An exposed β-strand poses a mixed chemical problem for a binder. Its backbone offers hydrogen bonds that demand close approach, while the side chains around it can be oily, polar or charged within a few ångströms of one another. The site here, on a DUF3343 domain-containing protein from Clostridia, combined strand residues with neighbouring loops and part of a helix, and the binder was a nanobody. Nothing was measured in the lab: all structures and binding effects are computational predictions.

Target sequence: MNEMYIISFNSTHQAIKCDKLFGKNEMDYTVLPTPREITQSCGMSIAFAIEDIDNIKEIINQNQIEYKGIYKIYKQDGKKQVEEIN

Starting nanobody: QVQLVESGGGLVQPGGSLRLSCAASGFTFSLAVLGWFRQDPGKEREFVAALNTFTGSTAYADSVKGRFTISRDNAKNTLYLQMNNPKPEDTAVYYCARRAGGIISPDPEEYDYWGQGTQVTVSS

The predicted pose of the binder on its target:
Amino acid sequence: MNEMYIISFNSTHQAIKCDKLFGKNEMDYTVLPTPREITQSCGMSIAFAIEDIDNIKEIINQNQIEYKGIYKIYKQDGKKQVEEIN
Amino acid sequence: QVQLVESGGGLVQPGGSLRLSCAASGFTFSLAVLGWFRQDPGKEREFVAALNTFTGSTAYADSVKGRFTISRDNAKNTLYLQMNNPKPEDTAVYYCARRAGGIISPDPEEYDYWGQGTQVTVSS
Repeated sequence: MNEMYIISFNSTHQAIKCDKLFGKNEMDYTVLPTPREITQSCGMSIAFAIEDIDNIKEIINQNQIEYKGIYKIYKQDGKKQVEEIN
Repeated sequence: QVQLVESGGGLVQPGGSLRLSCAASGFTFSLAVLGWFRQDPGKEREFVAALNTFTGSTAYADSVKGRFTISRDNAKNTLYLQMNNPKPEDTAVYYCARRAGGIISPDPEEYDYWGQGTQVTVSS
């Protein structure tokens, strides 16, 4: 996979809440430690398929989920790049 | 429309080896937790091993550690179980299972899709 999309959280509680909500909505996703390219502190993130971005935003808004940001991570010239999206 | 199709089962001698495959479709393979479970008739499904296809993290049941290796090929959407030094007690139907997101879990109730299974028989 040449690119990935993640939503990062400031708390494990918010990440776990999203895990349950995304699972109930039959989304393709996985939980991972927040990449160091985004933060050097311990954190939790969810990787998701870009096709679900609008569904994710709707779920986050409806449940008032607090999150750090939504990011695209990809390689350009052999180096990882991080782009905050929206 | 999620499909998991196991293959590679059969008869194997103790001390030999066998590799199981699970061909997956209908979901984003690289965004999943995939696992192998096994079941004897009349018993509950027993955890064997699981892998997070995104991170590569793995977990194994104590009974198979050092003998079985779980792996995947994200380009082929395929999960593997390499069974080395199988024992008669490893005889079972082996199932591939999928869980969206989350932490690797040994609990079969956390897995939402299952294959139809492949029989592994270790001769005595």

Residues are numbered sequentially along each chain, without an antibody numbering scheme. In the starting model, the nanobody's CDR1 loop lay against target Asp28, Tyr29 and Ala47 to Ala49. CDR2 met target Thr30 and the nonpolar side chains near it, while CDR3 reached Asp28 and Tyr29. Each mutant was built from the best design so far and compared with it.

## Mutant 1: Phe27His

Phe27, in the binder's CDR1, only grazed target Asp28. Predicted engagement of the target by the Phe27His variant waned, and the edit was dropped. The mutant could not be placed reliably on the target. So faint a contact hardly explains the loss, but the phenyl ring may support the loop in a way that a smaller, more polar ring cannot.

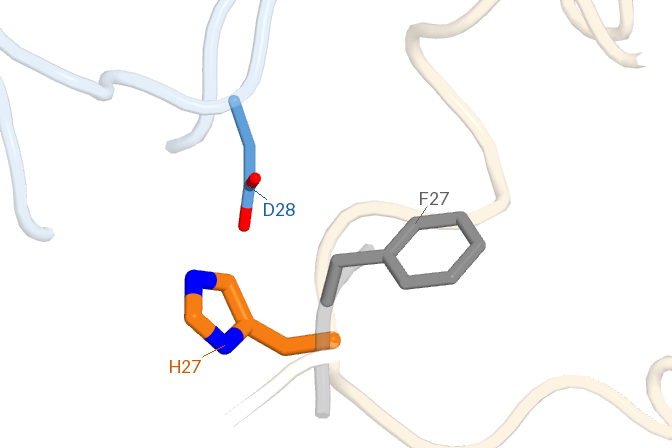
Phe27His laid onto the earlier design's pose near Asp28, with the old side chain gray, the new one orange and the target blue. Dashes in these pictures mark polar contacts in a single prediction; the discussion ignores those that don't recur across predictions.

## Mutant 2: Gly102Leu

Gly102, in CDR3, lightly brushed target Thr30 and Val31. Gly102Leu was predicted to destabilize the complex, so glycine stayed. No dependable binding geometry emerged. Having no side chain, glycine can bring its backbone very close to a strand, and leucine probably got in the way.

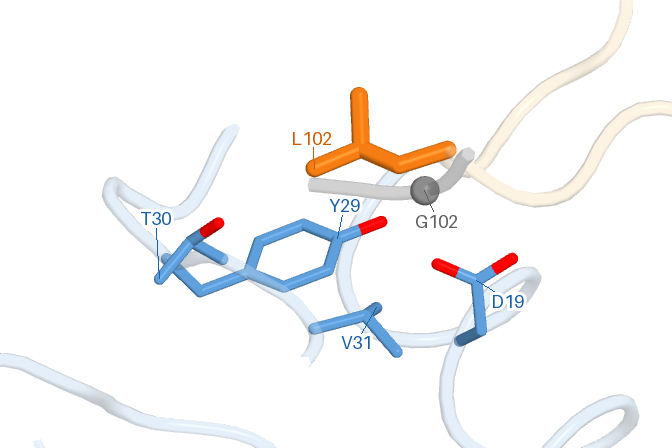
Gly102Leu with target Asp19, Tyr29, Thr30 and Val31.

## Mutant 3: Ala100Gln

Ala100, also in CDR3, rested against target Tyr29. According to the structural model, Ala100Gln increased binding, and this mutant became the best design so far. Glutamine kept the Tyr29 contact and added a hydrogen bond to the backbone of target Met27. Its length and amide tip likely let it reach a polar group that alanine's methyl could not use.

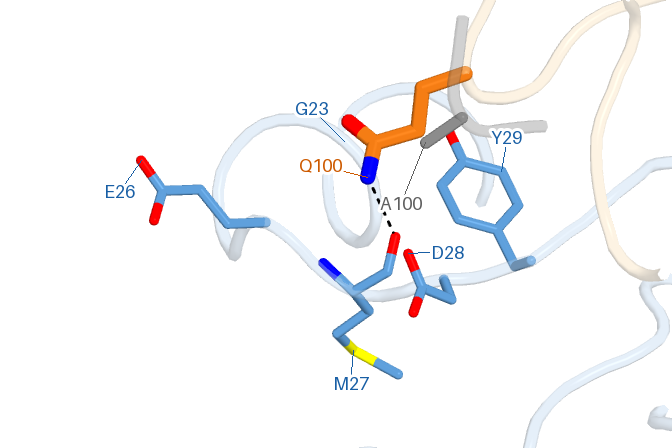
Ala100Gln with target Gly23, Glu26, Met27, Asp28 and Tyr29.

## Mutant 4: Leu31Pro

Leu31, in CDR1, nestled among target Asp28, Tyr29, Ala47, Phe48 and Ala49. With Leu31Pro, the binder's predicted affinity fell sharply, and the edit was discarded. The model found no convincing arrangement for the pair. Proline has less reach than leucine, restricts the backbone and lacks an amide hydrogen, any of which could spoil such a close fit.

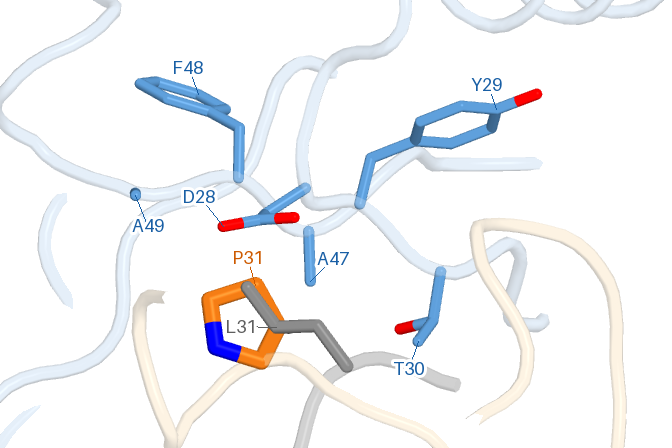
Leu31Pro with target Asp28 to Thr30 and Ala47 to Ala49.

## Mutant 5: Ala32Ile/Arg98Thr

Ala32, in CDR1, skimmed target Thr30. Arg98, in CDR3, had formed a salt bridge with target Asp28 at the start but by now touched it only lightly. When both edits were made, predicted binding went down steeply, and neither was kept. The binder's placement became uncertain. Added bulk near Thr30 or the loss of positive charge near Asp28 could be responsible, and the pair cannot tell us which.

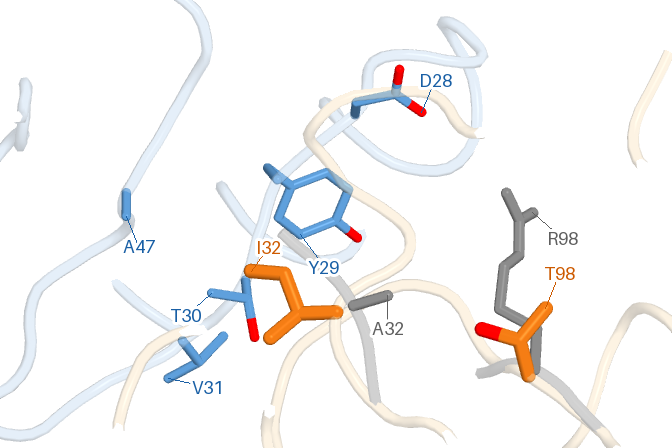
Ala32Ile/Arg98Thr laid onto the earlier design's pose, with target Asp28 to Val31 and Ala47.

## Mutant 6: Phe27Tyr

Binder Phe27 still made only glancing contact with target Asp28. Modelled engagement by the Phe27Tyr variant persisted essentially unchanged, and phenylalanine was retained. Tyrosine brushed Asp28 in the same way. Set beside histidine, this suggests that the six-membered aromatic ring was what mattered, with the hydroxyl tolerated but adding little.

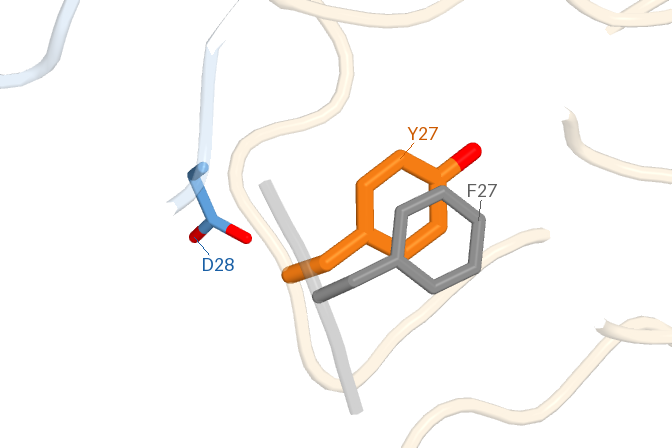
Phe27Tyr beside target Asp28.

## Mutant 7: Asn52Gly

Asn52, in CDR2, was hydrogen-bonded to target Thr30. The computed effect of Asn52Gly was a less stable complex, so the edit was set aside. Glycine made no lasting contact with the target. The simplest reading is that asparagine's amide was a useful partner for the threonine, and nothing replaced it.

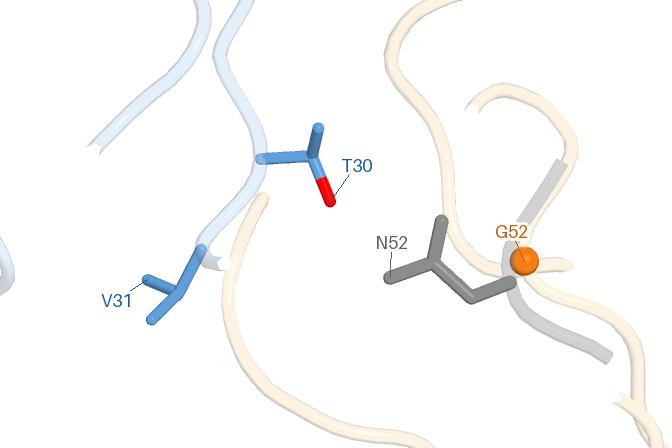
Asn52Gly with target Thr30 and Val31.

## Mutant 8: Val33Tyr/Gly101His

Val33, in CDR1, sat at the edge of target Thr30, while Gly101, in CDR3, now only skirted Asp19 and Tyr29. In the structural model, Val33Tyr/Gly101His greatly decreased binding, and both edits were dropped. There was no trustworthy pose to inspect. Each edit put a ring where a smaller residue had been, so crowding is plausible, though neither can be singled out.

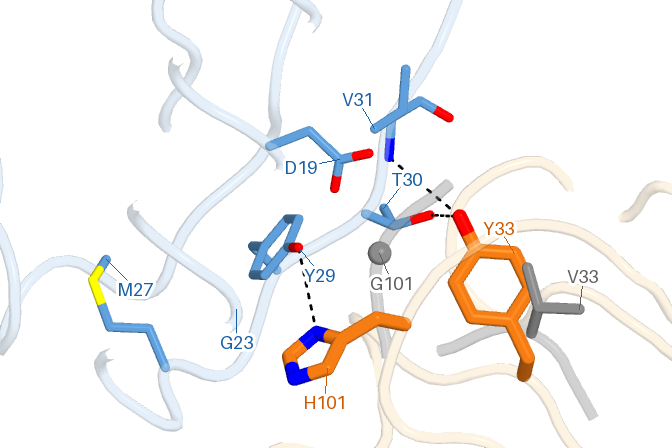
Val33Tyr/Gly101His with target Asp19, Gly23, Met27 and Tyr29 to Val31.

## Mutant 9: Asn52Gln/Arg98Gln

Binder Asn52 held its hydrogen bond to target Thr30, and Arg98 lay just within reach of Asp28. With Asn52Gln/Arg98Gln, predicted affinity fell, and the pair was not carried forward.

Gln52 kept the Thr30 bond and also bonded to the backbone of target Val31, as did the backbone of binder Gly102. Gln98, however, lost steady contact with the target. Removing a positive charge near Asp28 may have outweighed the gains, or the longer amide at 52 may have fitted with strain. Either way, extra hydrogen bonds did not guarantee a better design.

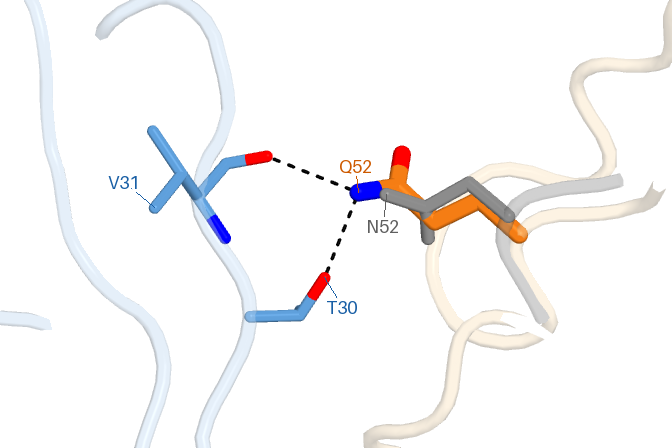
The Asn52Gln edit with target Thr30 and Val31.

## Mutant 10: Phe54Tyr

Phe54, in CDR2, covered a largely nonpolar patch formed by target Met4, Thr30, Leu32 and Ala47. Making Phe54Tyr sent predicted binding down, so phenylalanine stayed. The model could not settle on how this mutant sat. The hydroxyl that was harmless at position 27 may have lacked room here, or been buried without a partner.

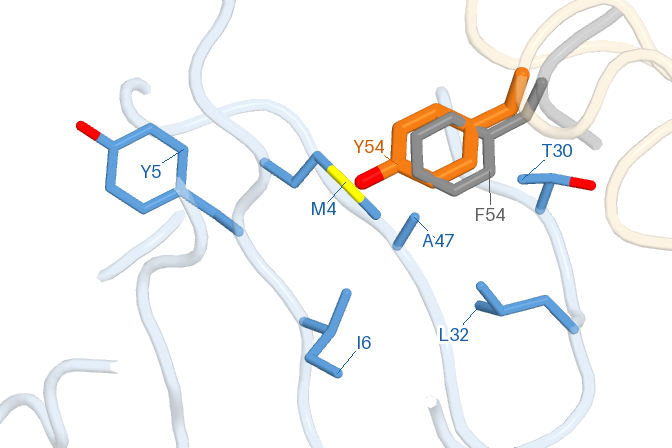
Phe54Tyr with target Met4, Tyr5, Ile6, Thr30, Leu32 and Ala47.

## Mutant 11: Phe54Met

The next edit again replaced the binder's ring over target Met4, Thr30, Leu32 and Ala47. Computed engagement by the Phe54Met variant weakened, and it was not kept. Methionine still lay against Met4, Thr30 and Ala47 but lost Leu32. Together with tyrosine, this suggests that the patch suited a side chain that was both broad and wholly nonpolar.

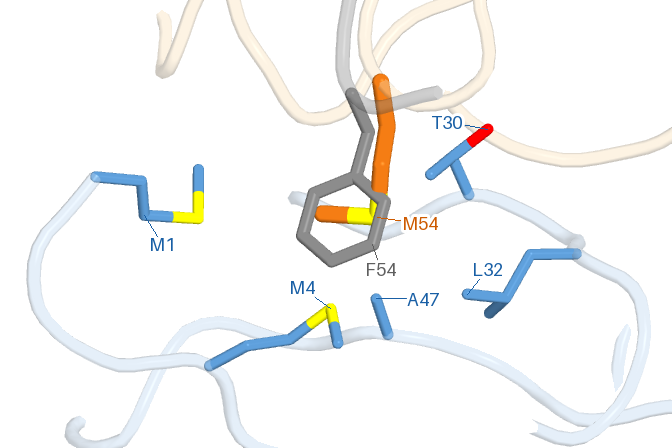
Phe54Met with target Met1, Met4, Thr30, Leu32 and Ala47.

## Mutant 12: Thr28Ser

The binder's Thr28, in CDR1, leaned on the target's Asp28 and hydrogen-bonded to it through both backbone and side chain. Thr28Ser was expected to destabilize the complex, and threonine remained. Serine made all the same contacts, so they do not explain the result. Threonine's methyl group may have helped hold the hydroxyl in position.

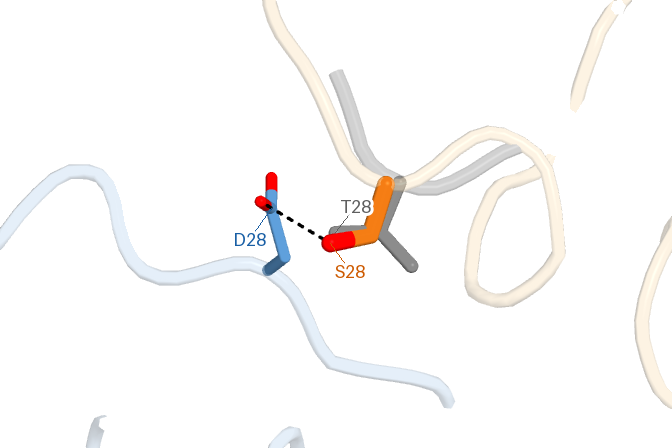
Thr28Ser beside target Asp28.

## Mutant 13: Phe27Val

Binder Phe27 remained at the fringe of the interface, just meeting target Asp28. According to the model, Phe27Val decreased binding by a large margin and was discarded. Its position on the target was unresolved. Valine is nonpolar but small and branched, so hydrophobicity alone seemed insufficient. That fits the idea of a large ring bracing CDR1.

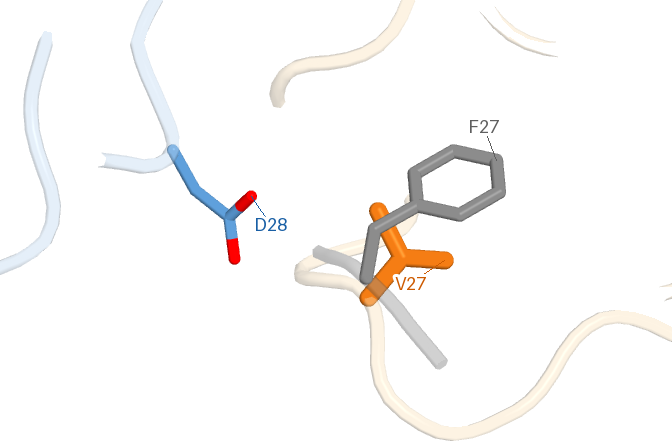
Phe27Val beside target Asp28.

## Mutant 14: Leu34Met

Leu34, in CDR1, had no sustained contact with the target. With Leu34Met, predicted affinity rose, and this mutant, which also carried Ala100Gln, became the best design so far. Methionine stayed clear of the target too, so the contacts offer no explanation. This position usually faces a nanobody's core, where a more flexible side chain might subtly adjust the loop.

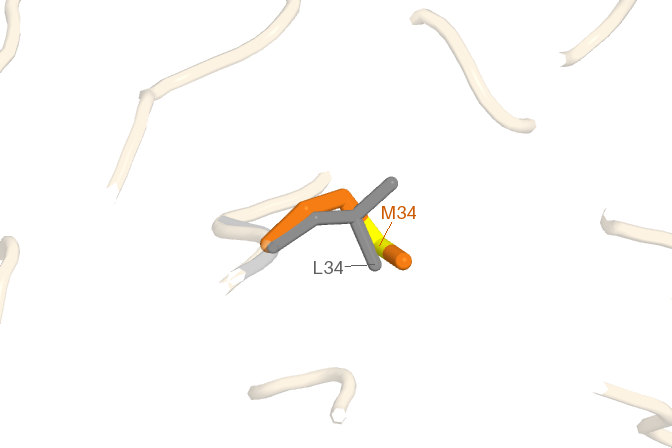
Leu34Met, with no target residue close enough to be drawn.

## Mutant 15: Phe27Ile/Asn52Gln

Binder Phe27 grazed target Asp28, and Asn52 was hydrogen-bonded to Thr30. When Phe27Ile/Asn52Gln was made, modelled binding dropped heavily, and both edits were left behind. No reliable complex emerged. The valine result makes the lost ring a reasonable suspect, but glutamine at 52 was never tried alone and may have contributed.

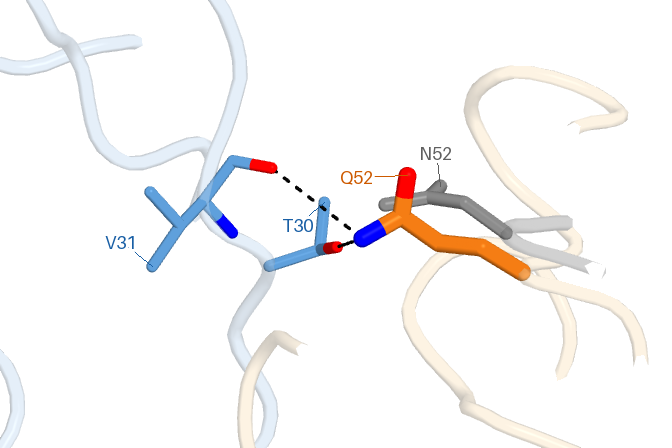
The Asn52Gln edit with target Thr30 and Val31.

## Mutant 16: Gly101Leu

Gly101, in CDR3, made only faint contact with target Asp19 and Tyr29. Predicted engagement by the Gly101Leu variant waned dramatically, so the edit was not kept. The model could not place this binder with any certainty. A branched, oily side chain may have been a poor match in shape or chemistry for a spot beside a carboxylate.

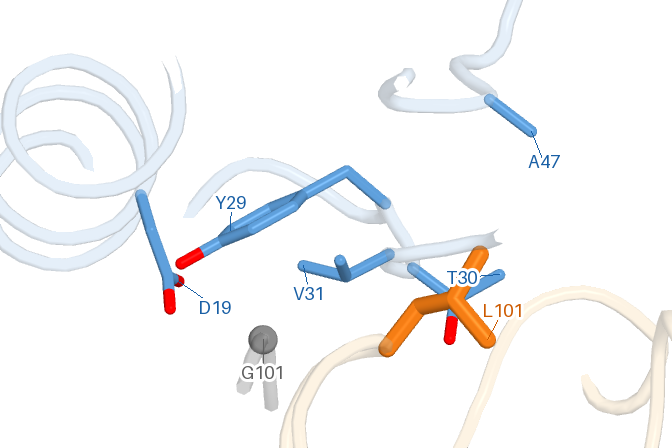
Gly101Leu laid onto the earlier design's pose, with target Asp19, Tyr29 to Val31 and Ala47.

## Mutant 17: Gly101Arg/Pro106Leu

Binder Gly101 still hovered near target Asp19 and Tyr29, while Pro106, further along CDR3, had no steady hold on the target. Gly101Arg/Pro106Leu was predicted to stabilize the complex greatly, and this mutant became the best design so far.

Arg101 lay along Asp19 and Lys20 of the target's helix and formed a salt bridge with Asp19. Leu106 remained out of steady contact. Elsewhere, binder Leu31 gained a backbone-to-backbone hydrogen bond with target Tyr29, Gly102 bonded to Tyr29 through its own backbone, and Asn52 settled against Thr30. Gln100 gave up its Tyr29 contact.

A long, flexible, positive side chain plausibly suited Asp19 in a way leucine did not. However, replacing proline could also have reshaped CDR3, so the gain belongs to the pair.

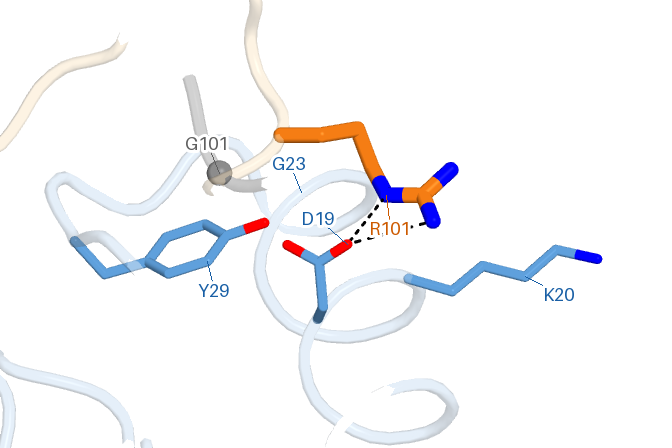
The Gly101Arg edit with target Asp19, Lys20, Gly23 and Tyr29.

## Mutant 18: Gly102Asp

By now, the backbone of binder Gly102 was hydrogen-bonded to target Asp19, Tyr29 and Thr30, and to the backbone of Val31. In the model, Gly102Asp severely decreased binding, and glycine was retained. The mutant had no well-defined pose. Since both leucine and aspartate fared poorly here, lack of room is the likely common cause, perhaps compounded this time by repulsion from Asp19.

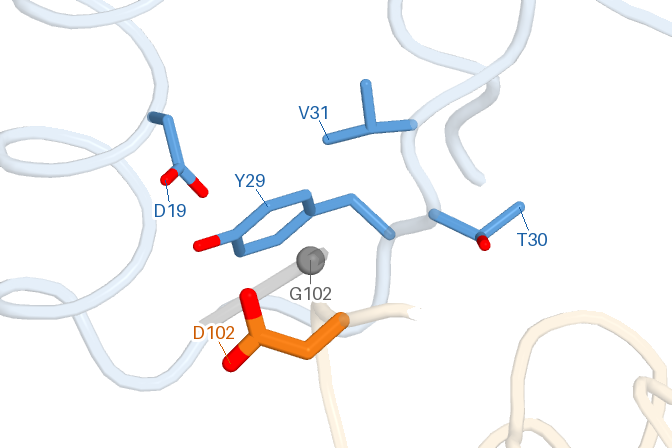
Gly102Asp with target Asp19, Tyr29, Thr30 and Val31.

## Mutant 19: Asn52Lys

Binder Asn52 now sat against target Thr30, hydrogen-bonding to it and to the backbone of Val31. With Asn52Lys, expected affinity fell steeply, and the edit was dropped. How the mutant would sit was unclear. Lysine is longer, charged and can only donate hydrogen bonds, so it probably could not reproduce the fit of a compact amide.

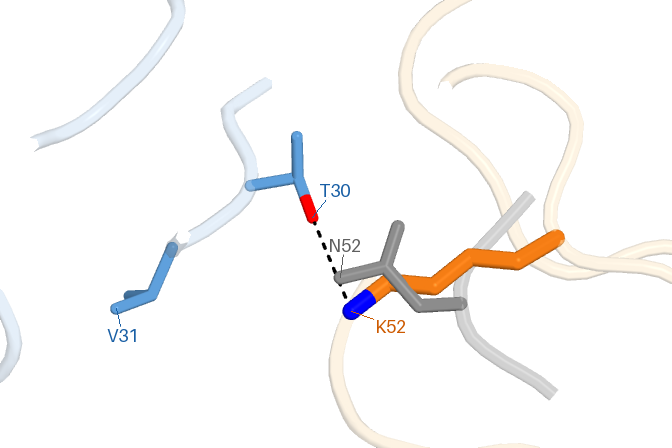
Asn52Lys with target Thr30 and Val31.

## What this target wants

The best design overall was mutant 17, carrying Leu34Met/Ala100Gln/Gly101Arg/Pro106Leu. Its interface was modelled with confidence, and it was predicted to bind far better than the starting nanobody.

Final sequence: QVQLVESGGGLVQPGGSLRLSCAASGFTFSLAVMGWFRQDPGKEREFVAALNTFTGSTAYADSVKGRFTISRDNAKNTLYLQMNNPKPEDTAVYYCARRQRGIISLDPEEYDYWGQGTQVTVSS

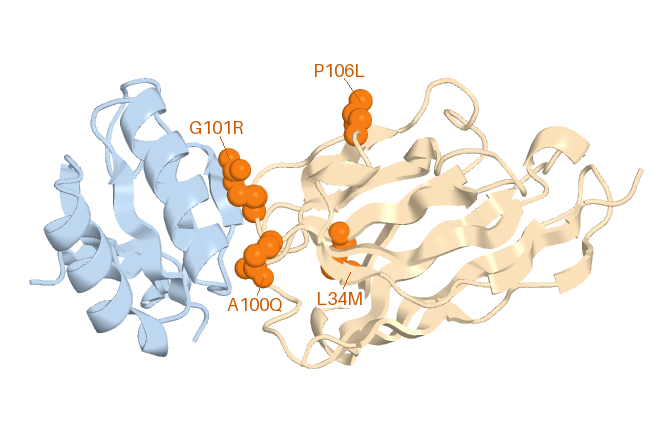
The final complex, with the target pale blue, the binder pale orange and the side chains that differ from the start as orange spheres.

The predictions favored a close, polar fit along the target's strand. That meant glycine at binder position 102, with its backbone against Val31, and the short amide of Asn52 at Thr30. Nonpolar side chains flanked them: Leu31 against target Tyr29 and Ala47 to Ala49, and Phe54 over Met4, Thr30, Leu32 and Ala47. Binder Thr55 and Ile103 added contacts with Leu32 and Val31, respectively, though neither was varied.

Around the edge, the favored design met target Asp28 with Thr28 and a salt bridge from Arg98, reached the Met27 backbone with Gln100, and paired Asp19 with Arg101. Neither arginine's contribution was isolated. The models also preferred phenylalanine or tyrosine at binder position 27 and methionine at 34, despite little or no target contact, while Leu106 came along with Arg101.

The predictions argued against adding a side chain at binder position 102, and against proline at 31, leucine at 101, glycine or lysine at 52, and histidine or valine at 27. Even the conservative Thr28Ser and Phe54Tyr lost ground, which suggests that this site rewards exact shape as well as matching chemistry.